Tuning a two-helix minibinder against a fungal CIA30 domain protein

The starting design is a 65-residue minibinder with two helices joined by a loop. It is modelled against an NADH:ubiquinone oxidoreductase intermediate-associated protein 30 domain-containing protein from leotiomyceta, possibly a single domain of it. Nothing here has been tested at the bench: structures and effects on binding are all computed.

Target sequence: MTPASQRFLFGGDQRWSPTNWTSSDDRVRGGSSYSTLTILPNNTVRLHGHLDITTLGGAGFASQRTTDDLSWDLSDADGLELDIAGSDGKVYTLVLKDRLLPKQPDGREQSTISWEYDFRTGERTILRVRWGDLRPTYRGREVDADPLDLRNVKRISIMVRSFFGRQEGDFLLDIASIAAFRRNQLA

Starting binder: MTKREKYEKEFDVLDKEKNKLQKQLINLIKKKDEPDRKKKFEKIVKKIIEIGRKQRKLLKKYFGI

A model of the two together, with the target as the first chain:
Amino acid sequence: MTPASQRFLFGGDQRWSPTNWTSSDDRVRGGSSYSTLTILPNNTVRLHGHLDITTLGGAGFASQRTTDDLSWDLSDADGLELDIAGSDGKVYTLVLKDRLLPKQPDGREQSTISWEYDFRTGERTILRVRWGDLRPTYRGREVDADPLDLRNVKRISIMVRSFFGRQEGDFLLDIASIAAFRRNQLA
Amino acid sequence: MTKREKYEKEFDVLDKEKNKLQKQLINLIKKKDEPDRKKKFEKIVKKIIEIGRKQRKLLKKYFGI
């Protein structure tokens, strides 16, 4: 029995599968950062790799994102709940997208609005991200945007980025689960 | 109230404070020239961890897990 009304998207009562995730690192822009998502025992994943700031002059990012065949209707939820099993203490970013565009002829992805939430943890914690906590950005800059289309969430990503040199190096984030949650309305 | 309703109420009180601290922490990492940044960062992190521990204890309190 879960403590809240929730639907697991990854982990929890569902197995993590590496085929549902892929890297999206600054290497596509000539950088040297990389990420890997590794399945651990106890149905937990480890997001790990290296955040490089030397190749792009202080900039850098590494991320793992869901594959394009996945989408969700989250309109019945109040937000996402991440059970963070452990962390290296770096700041990570949860990113949602409700629109993907066709790739360019050279295979590069086209930019769309990203709905972001920056977080930092150290020990195991339950992280709740409510829809109103997300901030829309485009190409790294906060913008005004229509609300996230919860009926058509197309991508979930976890990213580590440099904040212009404020963090770098080997990184590690262990995630036990990602779920959609809804608070009890009777309270 | 049901066990679930009690859990959610207590969790939410703690979560509101944790979210405020998260925002402070993220603002601190983004600032260019912040005196005593490391000490301030560690102080905020300690509070976030303590709240997270309290939130996990609620699972045991209300659901035995």

The binder's first helix lies across the target's strands and loops. Its E8, D12 and D15 face the target's R128, R130 and R183, while its I26 and I29 reach the target's V91 and R166, respectively. The second helix covers the target's R120 and R124. Each candidate adds mutations to the incumbent, the best design so far, and is compared with it.

Problem. The candidate carries R4D and I29W in the first helix and L59Y in the second. Binder R4 and L59 touch the target's P3, and I29 rests on its R166. Is this a predicted improvement on the starting design?

Solution. Yes, and all three mutations stay. W29 spreads over the target's V91, F163, R166 and Q167, Y59 hydrogen-bonds to its M1 backbone, and D4 makes no lasting contact. The broad ring may suit this partly hydrophobic patch, but the credit cannot be divided.

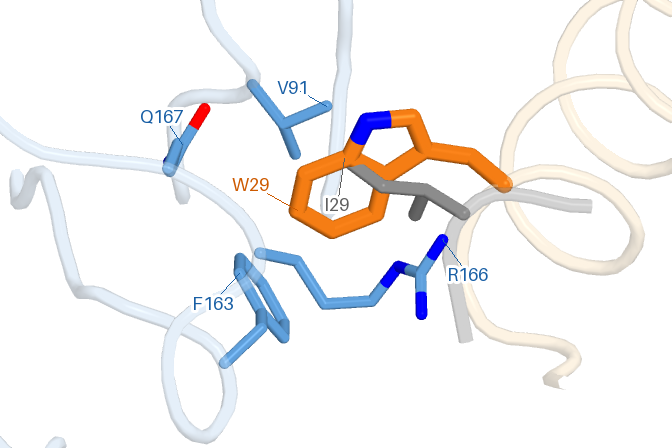
I29W beside the target's V91, F163, R166 and Q167, with the old side chain gray, the new one orange and target residues blue. Throughout, dashed lines are the polar contacts of just the one model drawn; some don't hold up in repeat predictions, and the text doesn't count them.

Problem. Binder F41, in the second helix, lies against the target's R120. Does F41Y gain or lose predicted affinity?

Solution. It gains, and joins the incumbent. Y41 keeps the packing and adds a hydrogen bond to R120. The hydroxyl probably helps by giving the arginine a polar partner without sacrificing the ring.

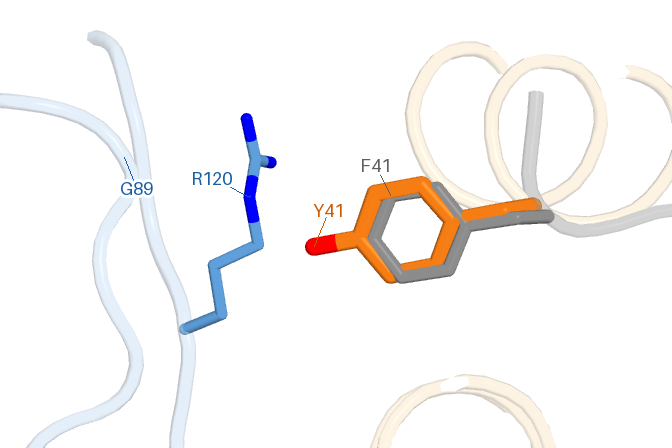
F41Y with the target's G89 and R120.

Problem. Binder F11 sits on the target's I126 and R128, while binder R56 packs against its R124 and hydrogen-bonds to that residue's backbone. With F11Y and R56D, is binding expected to be worse?

Solution. Yes, far worse. Y11 touches R128 but leaves I126, and D56 loses hold of the target. A hydroxyl may be unwelcome beside isoleucine, and aspartate may be too short to replace arginine. Either could be responsible.

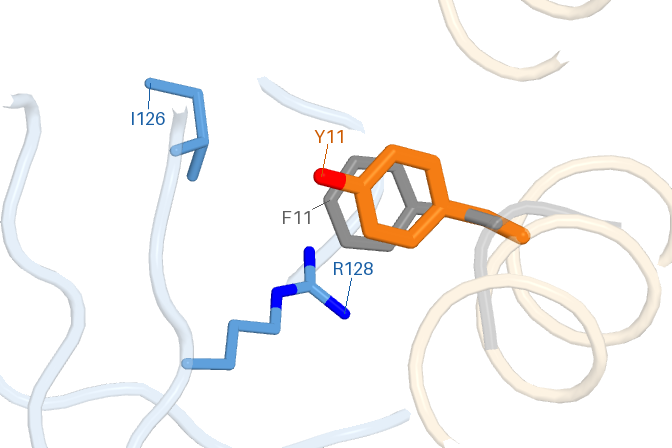
F11Y with the target's I126 and R128.

Problem. Binder R37, early in the second helix, puts a positive charge near the target's positive R166. Would R37F be a predicted improvement?

Solution. No, a large step backward. F37 finds no stable partner, and the distant links from binder N19 and K23 to the target's D133 disappear. Removing a repulsion sounds helpful, and the local contacts do not explain the loss.

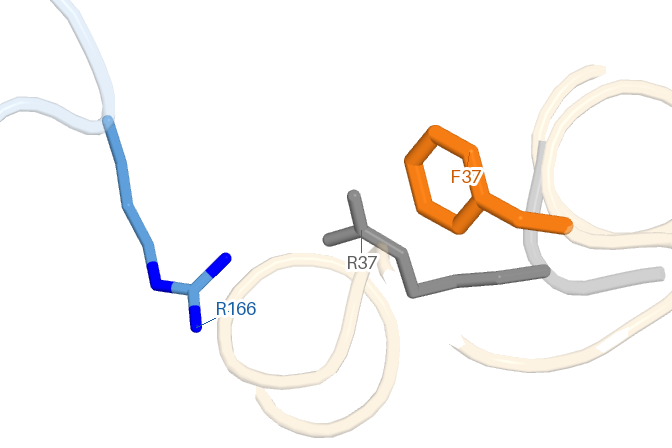
R37F with the target's R166.

Problem. Near the binder's N-terminus, D4 touches the target's P3 and E8 forms a salt bridge with its R128. Tell me whether D4H with E8N gains or loses modelled affinity.

Solution. It loses heavily, and the binder can no longer be placed reliably. Removing two negative charges near an arginine-rich surface is a plausible cause, though their effects are not separated.

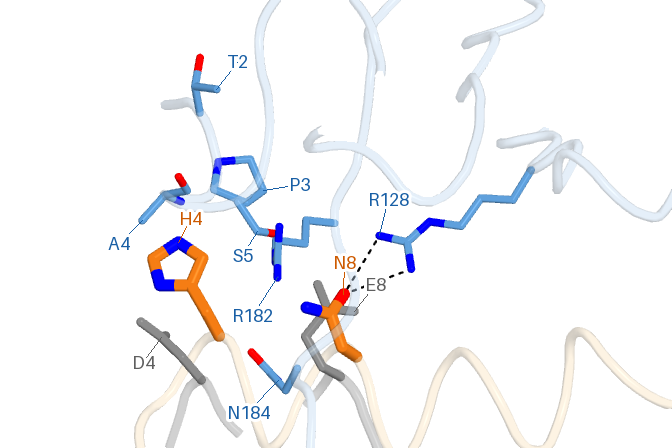
D4H and E8N with nearby target residues, including P3, R128 and N184.

Problem. Binder W29 covers the target's V91, F163, R166 and Q167, and Q55, in the second helix, grazes its T125 and I126. Is W29R with Q55E predicted to bind worse?

Solution. Yes, much worse, with no dependable binding position. Arginine would bring a like charge toward R166 and cover the hydrophobic patch poorly, although Q55E may contribute.

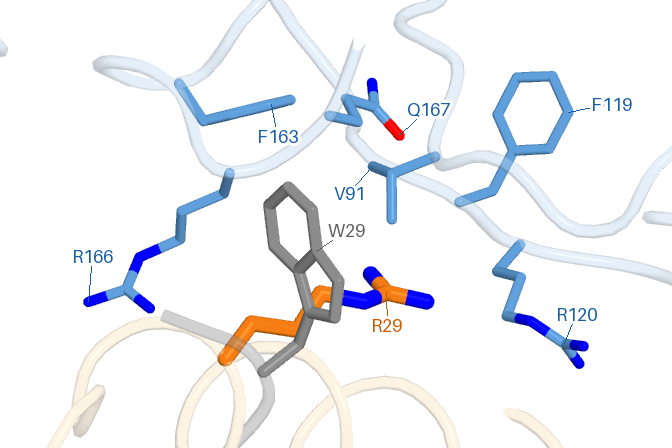
W29R laid onto the earlier pose, with target residues including V91, F163 and R166.

Problem. Binder K16 lies near the like-charged R183 of the target, and binder G52 only brushes its T125. Should we expect K16L with G52L to improve on the incumbent?

Solution. No, predicted binding falls sharply. L16 packs on the target's R130, L52 gains no real contact, and the binder's links to the target's D133 vanish. Bulk in place of glycine might disturb the helices, but the contacts leave the cause open.

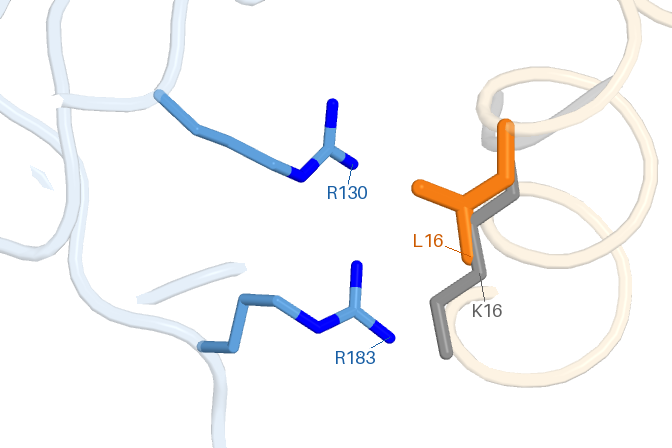
K16L with the target's R130 and R183.

Problem. The candidate pairs Y7L with W29D, both in the first helix. Binder Y7 has no regular partner, whereas W29 lies over the target's V91, F163 and R166. Does predicted affinity rise or fall?

Solution. It falls a long way, and the binder's placement becomes uncertain. Aspartate might complement R166, but a small charged group is probably a poor cover for valine and phenylalanine. The role of Y7L is unknown.

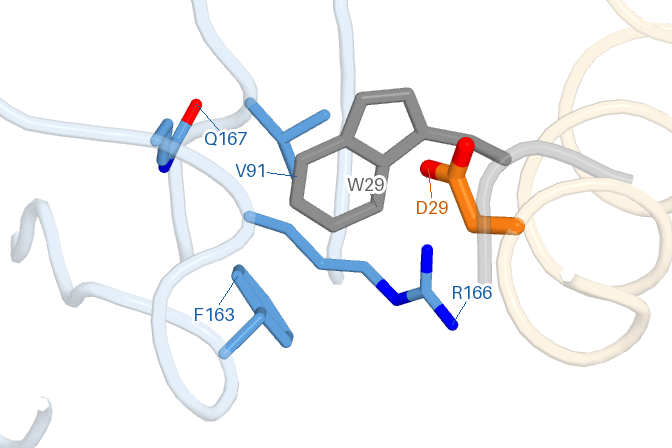
W29D laid onto the earlier pose, with the target's V91, F163, R166 and Q167.

Problem. F11Y alters the binder ring on the target's I126 and R128, and W29I restores the original residue at the F163 patch. Will this pair bind worse in the prediction?

Solution. Yes, far worse, again without a trustworthy placement. Both candidates containing F11Y have fared badly, which casts suspicion on the hydroxyl, but this pair cannot assign blame.

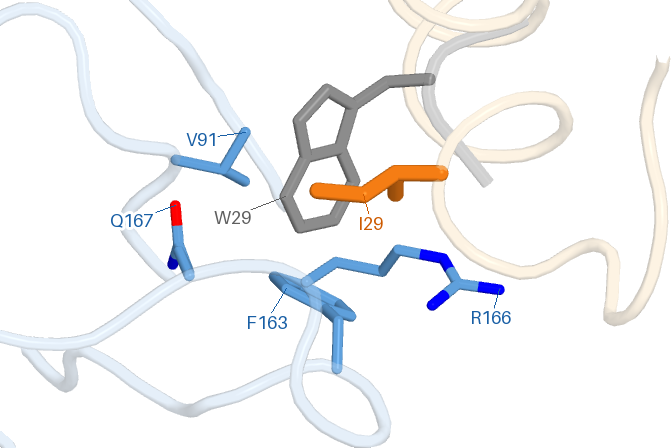
W29I with the target's V91, F163, R166 and Q167.

Problem. At the end of the second helix, binder K60 has no consistent contact and F63 skims the target's M1. Is K60E with F63L predicted to be an improvement?

Solution. Yes, and both are carried forward. Neither new residue holds the target steadily, but binder Y59 now packs on its I126, and binder E8 on its S5. A more negative binder may suit the nearby arginines, though direct contacts do not account for the gain.

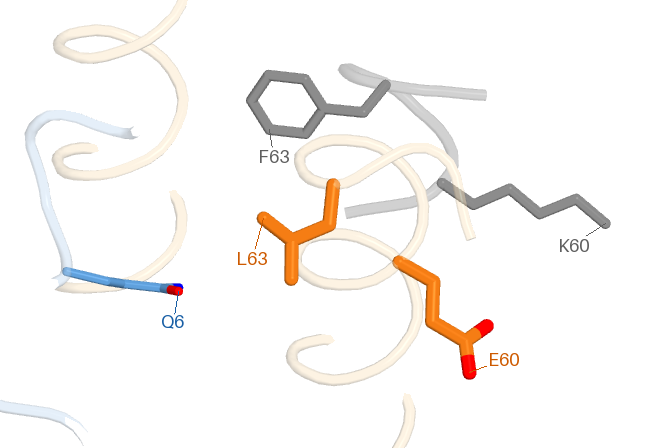
F63L and K60E with the target's Q6, the old binder laid onto the new pose.

Problem. Binder E8 now engages the target's S5 and R128, and Q55 lightly touches its I126. Tell me whether E8D with Q55M gains or loses computed affinity.

Solution. It loses a great deal. The shorter D8 gives up S5 and R128 for a hydrogen bond to the target's N184, while M55 stays marginal. The missing salt bridge may matter, but so may the methionine.

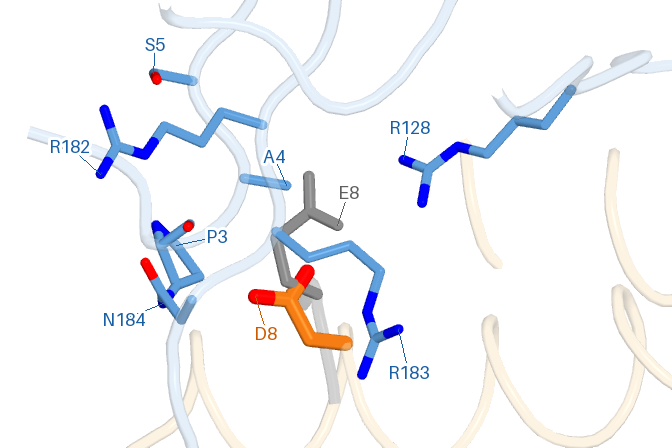
E8D with target residues including S5, R128 and N184.

Problem. This candidate combines E8D with K18N. Binder E8 engages the target's S5 and R128, and K18, in the middle of the first helix, hydrogen-bonds to its T125 and the I126 backbone. Is predicted binding worse?

Solution. No, better, and both mutations enter the incumbent. The binder shifts, and D8 bridges to R128 while also hydrogen-bonding to the target's N184. N18 just brushes its Y117 and L127. Releasing the lysine's bonds may permit the shift. Evidently the result with E8D depends on the accompanying mutation.

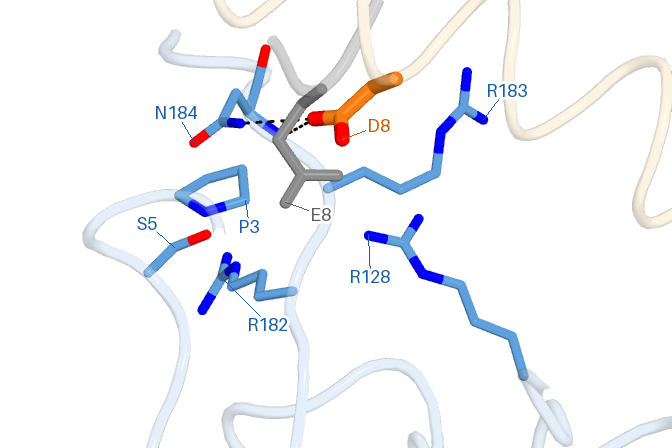
E8D amid the target's S5, R128, R183 and N184.

Problem. Midway along the second helix, binder V45 packs on the target's R120, and I48 grazes its R120 and T121. Does V45P with I48T promise a predicted improvement?

Solution. No, a large setback. P45 scarcely reaches R120, T48 makes no lasting contact, and binder D8 loses its bridge to the target's R128. Proline disrupts helical hydrogen bonding and threonine is less hydrophobic than isoleucine, so either could unsettle the fold.

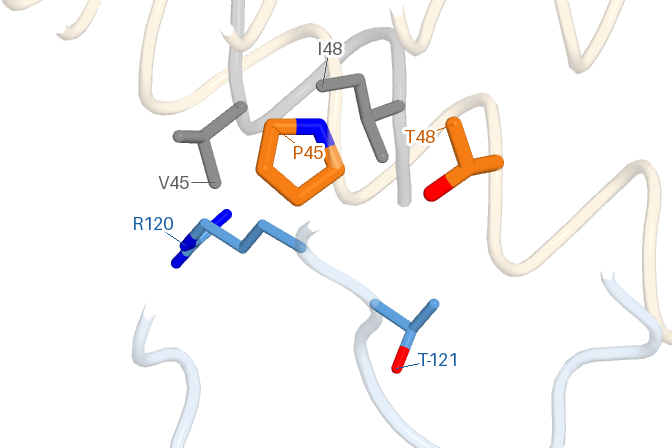
V45P and I48T with the target's R120 and T121.

Problem. Binder K16 now lacks a steady partner, and N18 sits at the edge of the target's Y117 and L127. Does K16S with N18Q gain or lose predicted affinity?

Solution. It loses. S16 stays unengaged and Q18 remains peripheral. The target's R128 trades its salt bridge with binder D8 for one with D12. The helix may sit less well, though the mutated residues' own contacts offer no explanation.

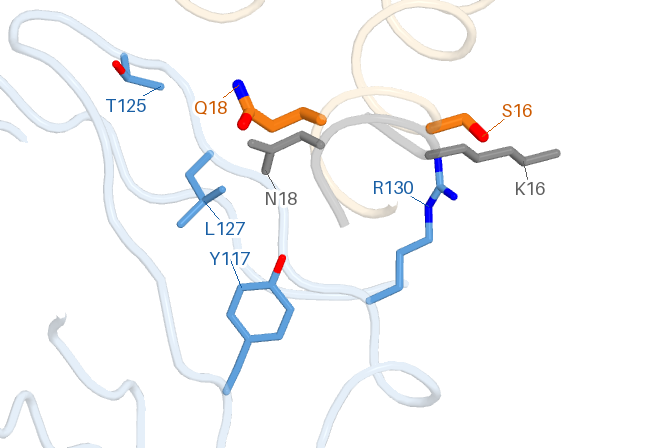
N18Q and K16S with the target's Y117, T125, L127 and R130.

Problem. Binder R37 now packs against the target's R166 despite their like charges. Is R37W expected to bind worse?

Solution. Yes, worse. W37 hardly meets R166, and binder I26 loses contact with the target's F163. Both aromatic replacements have lowered predicted binding, so a flexible polar side chain may fit this position better.

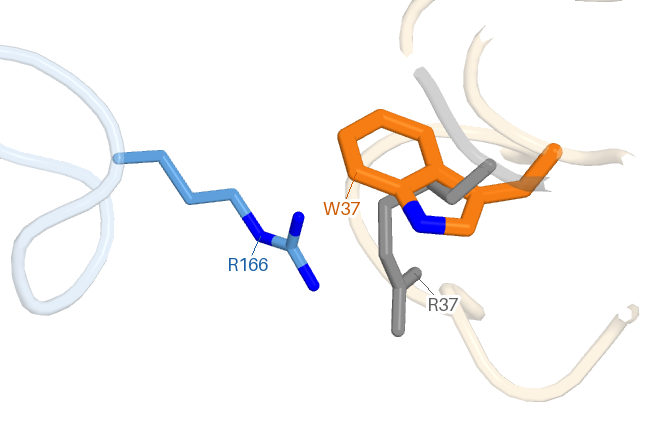
R37W with the target's R166.

Problem. Binder D12 forms a salt bridge with the target's R130 and touches its R183, while K31, in the binder's loop, skims the target's R166. Is D12Y with K31Q a predicted improvement?

Solution. No, a step backward. Q31 makes a backbone hydrogen bond with R166, and Y12 still packs on R183, but the bridge to R130 is gone. Binder D8 also turns from the target's R128 to R183. Losing the acid is the likelier cause.

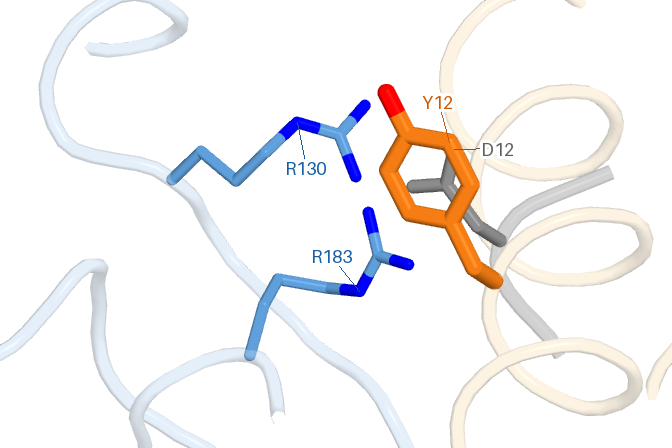
D12Y with the target's R130 and R183.

Problem. Binder W29 packs on the target's V91, F163, R166 and Q167. Does W29I on its own gain or lose modelled affinity?

Solution. Neither; it is about unchanged, and the incumbent keeps tryptophan. I29 retains F163 and R166, while binder K30 reaches F163 and the backbones of K31 and K32 bond to R166. A smaller hydrophobic residue apparently suffices. This points further toward F11Y in the earlier pairing, although the background has changed since.

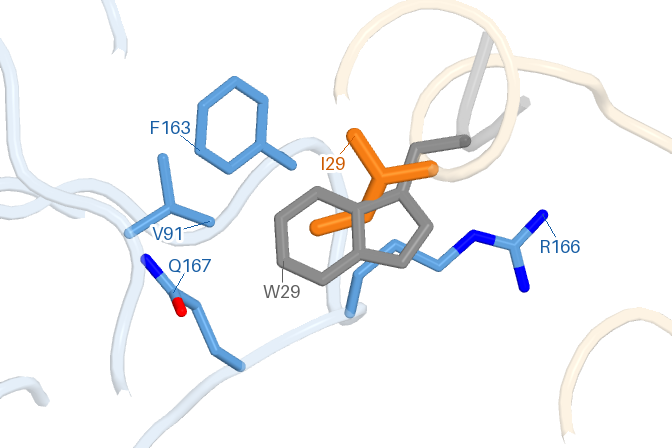
W29I alone, with the target's V91, F163, R166 and Q167.

The best design carries R4D, E8D, K18N, I29W, F41Y, L59Y, K60E and F63L. It is predicted to bind far better than the start, with a confidently modelled interface.

Final binder: MTKDEKYDKEFDVLDKENNKLQKQLINLWKKKDEPDRKKKYEKIVKKIIEIGRKQRKLYEKYLGI

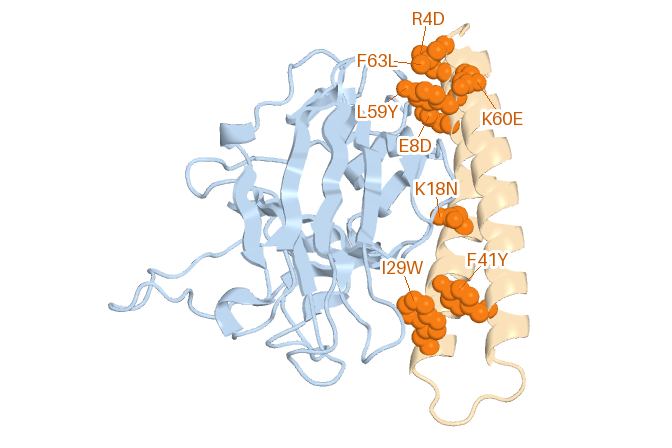
The final complex, with the target pale blue, the binder pale orange and side chains that differ from the start as orange spheres.

The predictions favor acids at binder positions 8, 12 and 15, facing the target's R128 and R130, with phenylalanine at 11 on its I126. They favor hydrophobic residues at 26 and 29 near the target's V91 and F163, with tryptophan or isoleucine serving at 29. Binder L25 and V45 cover the target's R120, and tyrosine is preferred at 41, although its contact with R120 is no longer steady in the final model. Binder N19 hydrogen-bonds to the target's Y117 and D133, R56 pairs with its D83, and E60 ends up paired with its R124.

The predictions disfavor aromatic rings at binder position 37. Less certainly, since these came with other mutations, they argue against a charge at 29, tyrosine at 11, aspartate at 56, proline at 45 and stripping acids from the first helix.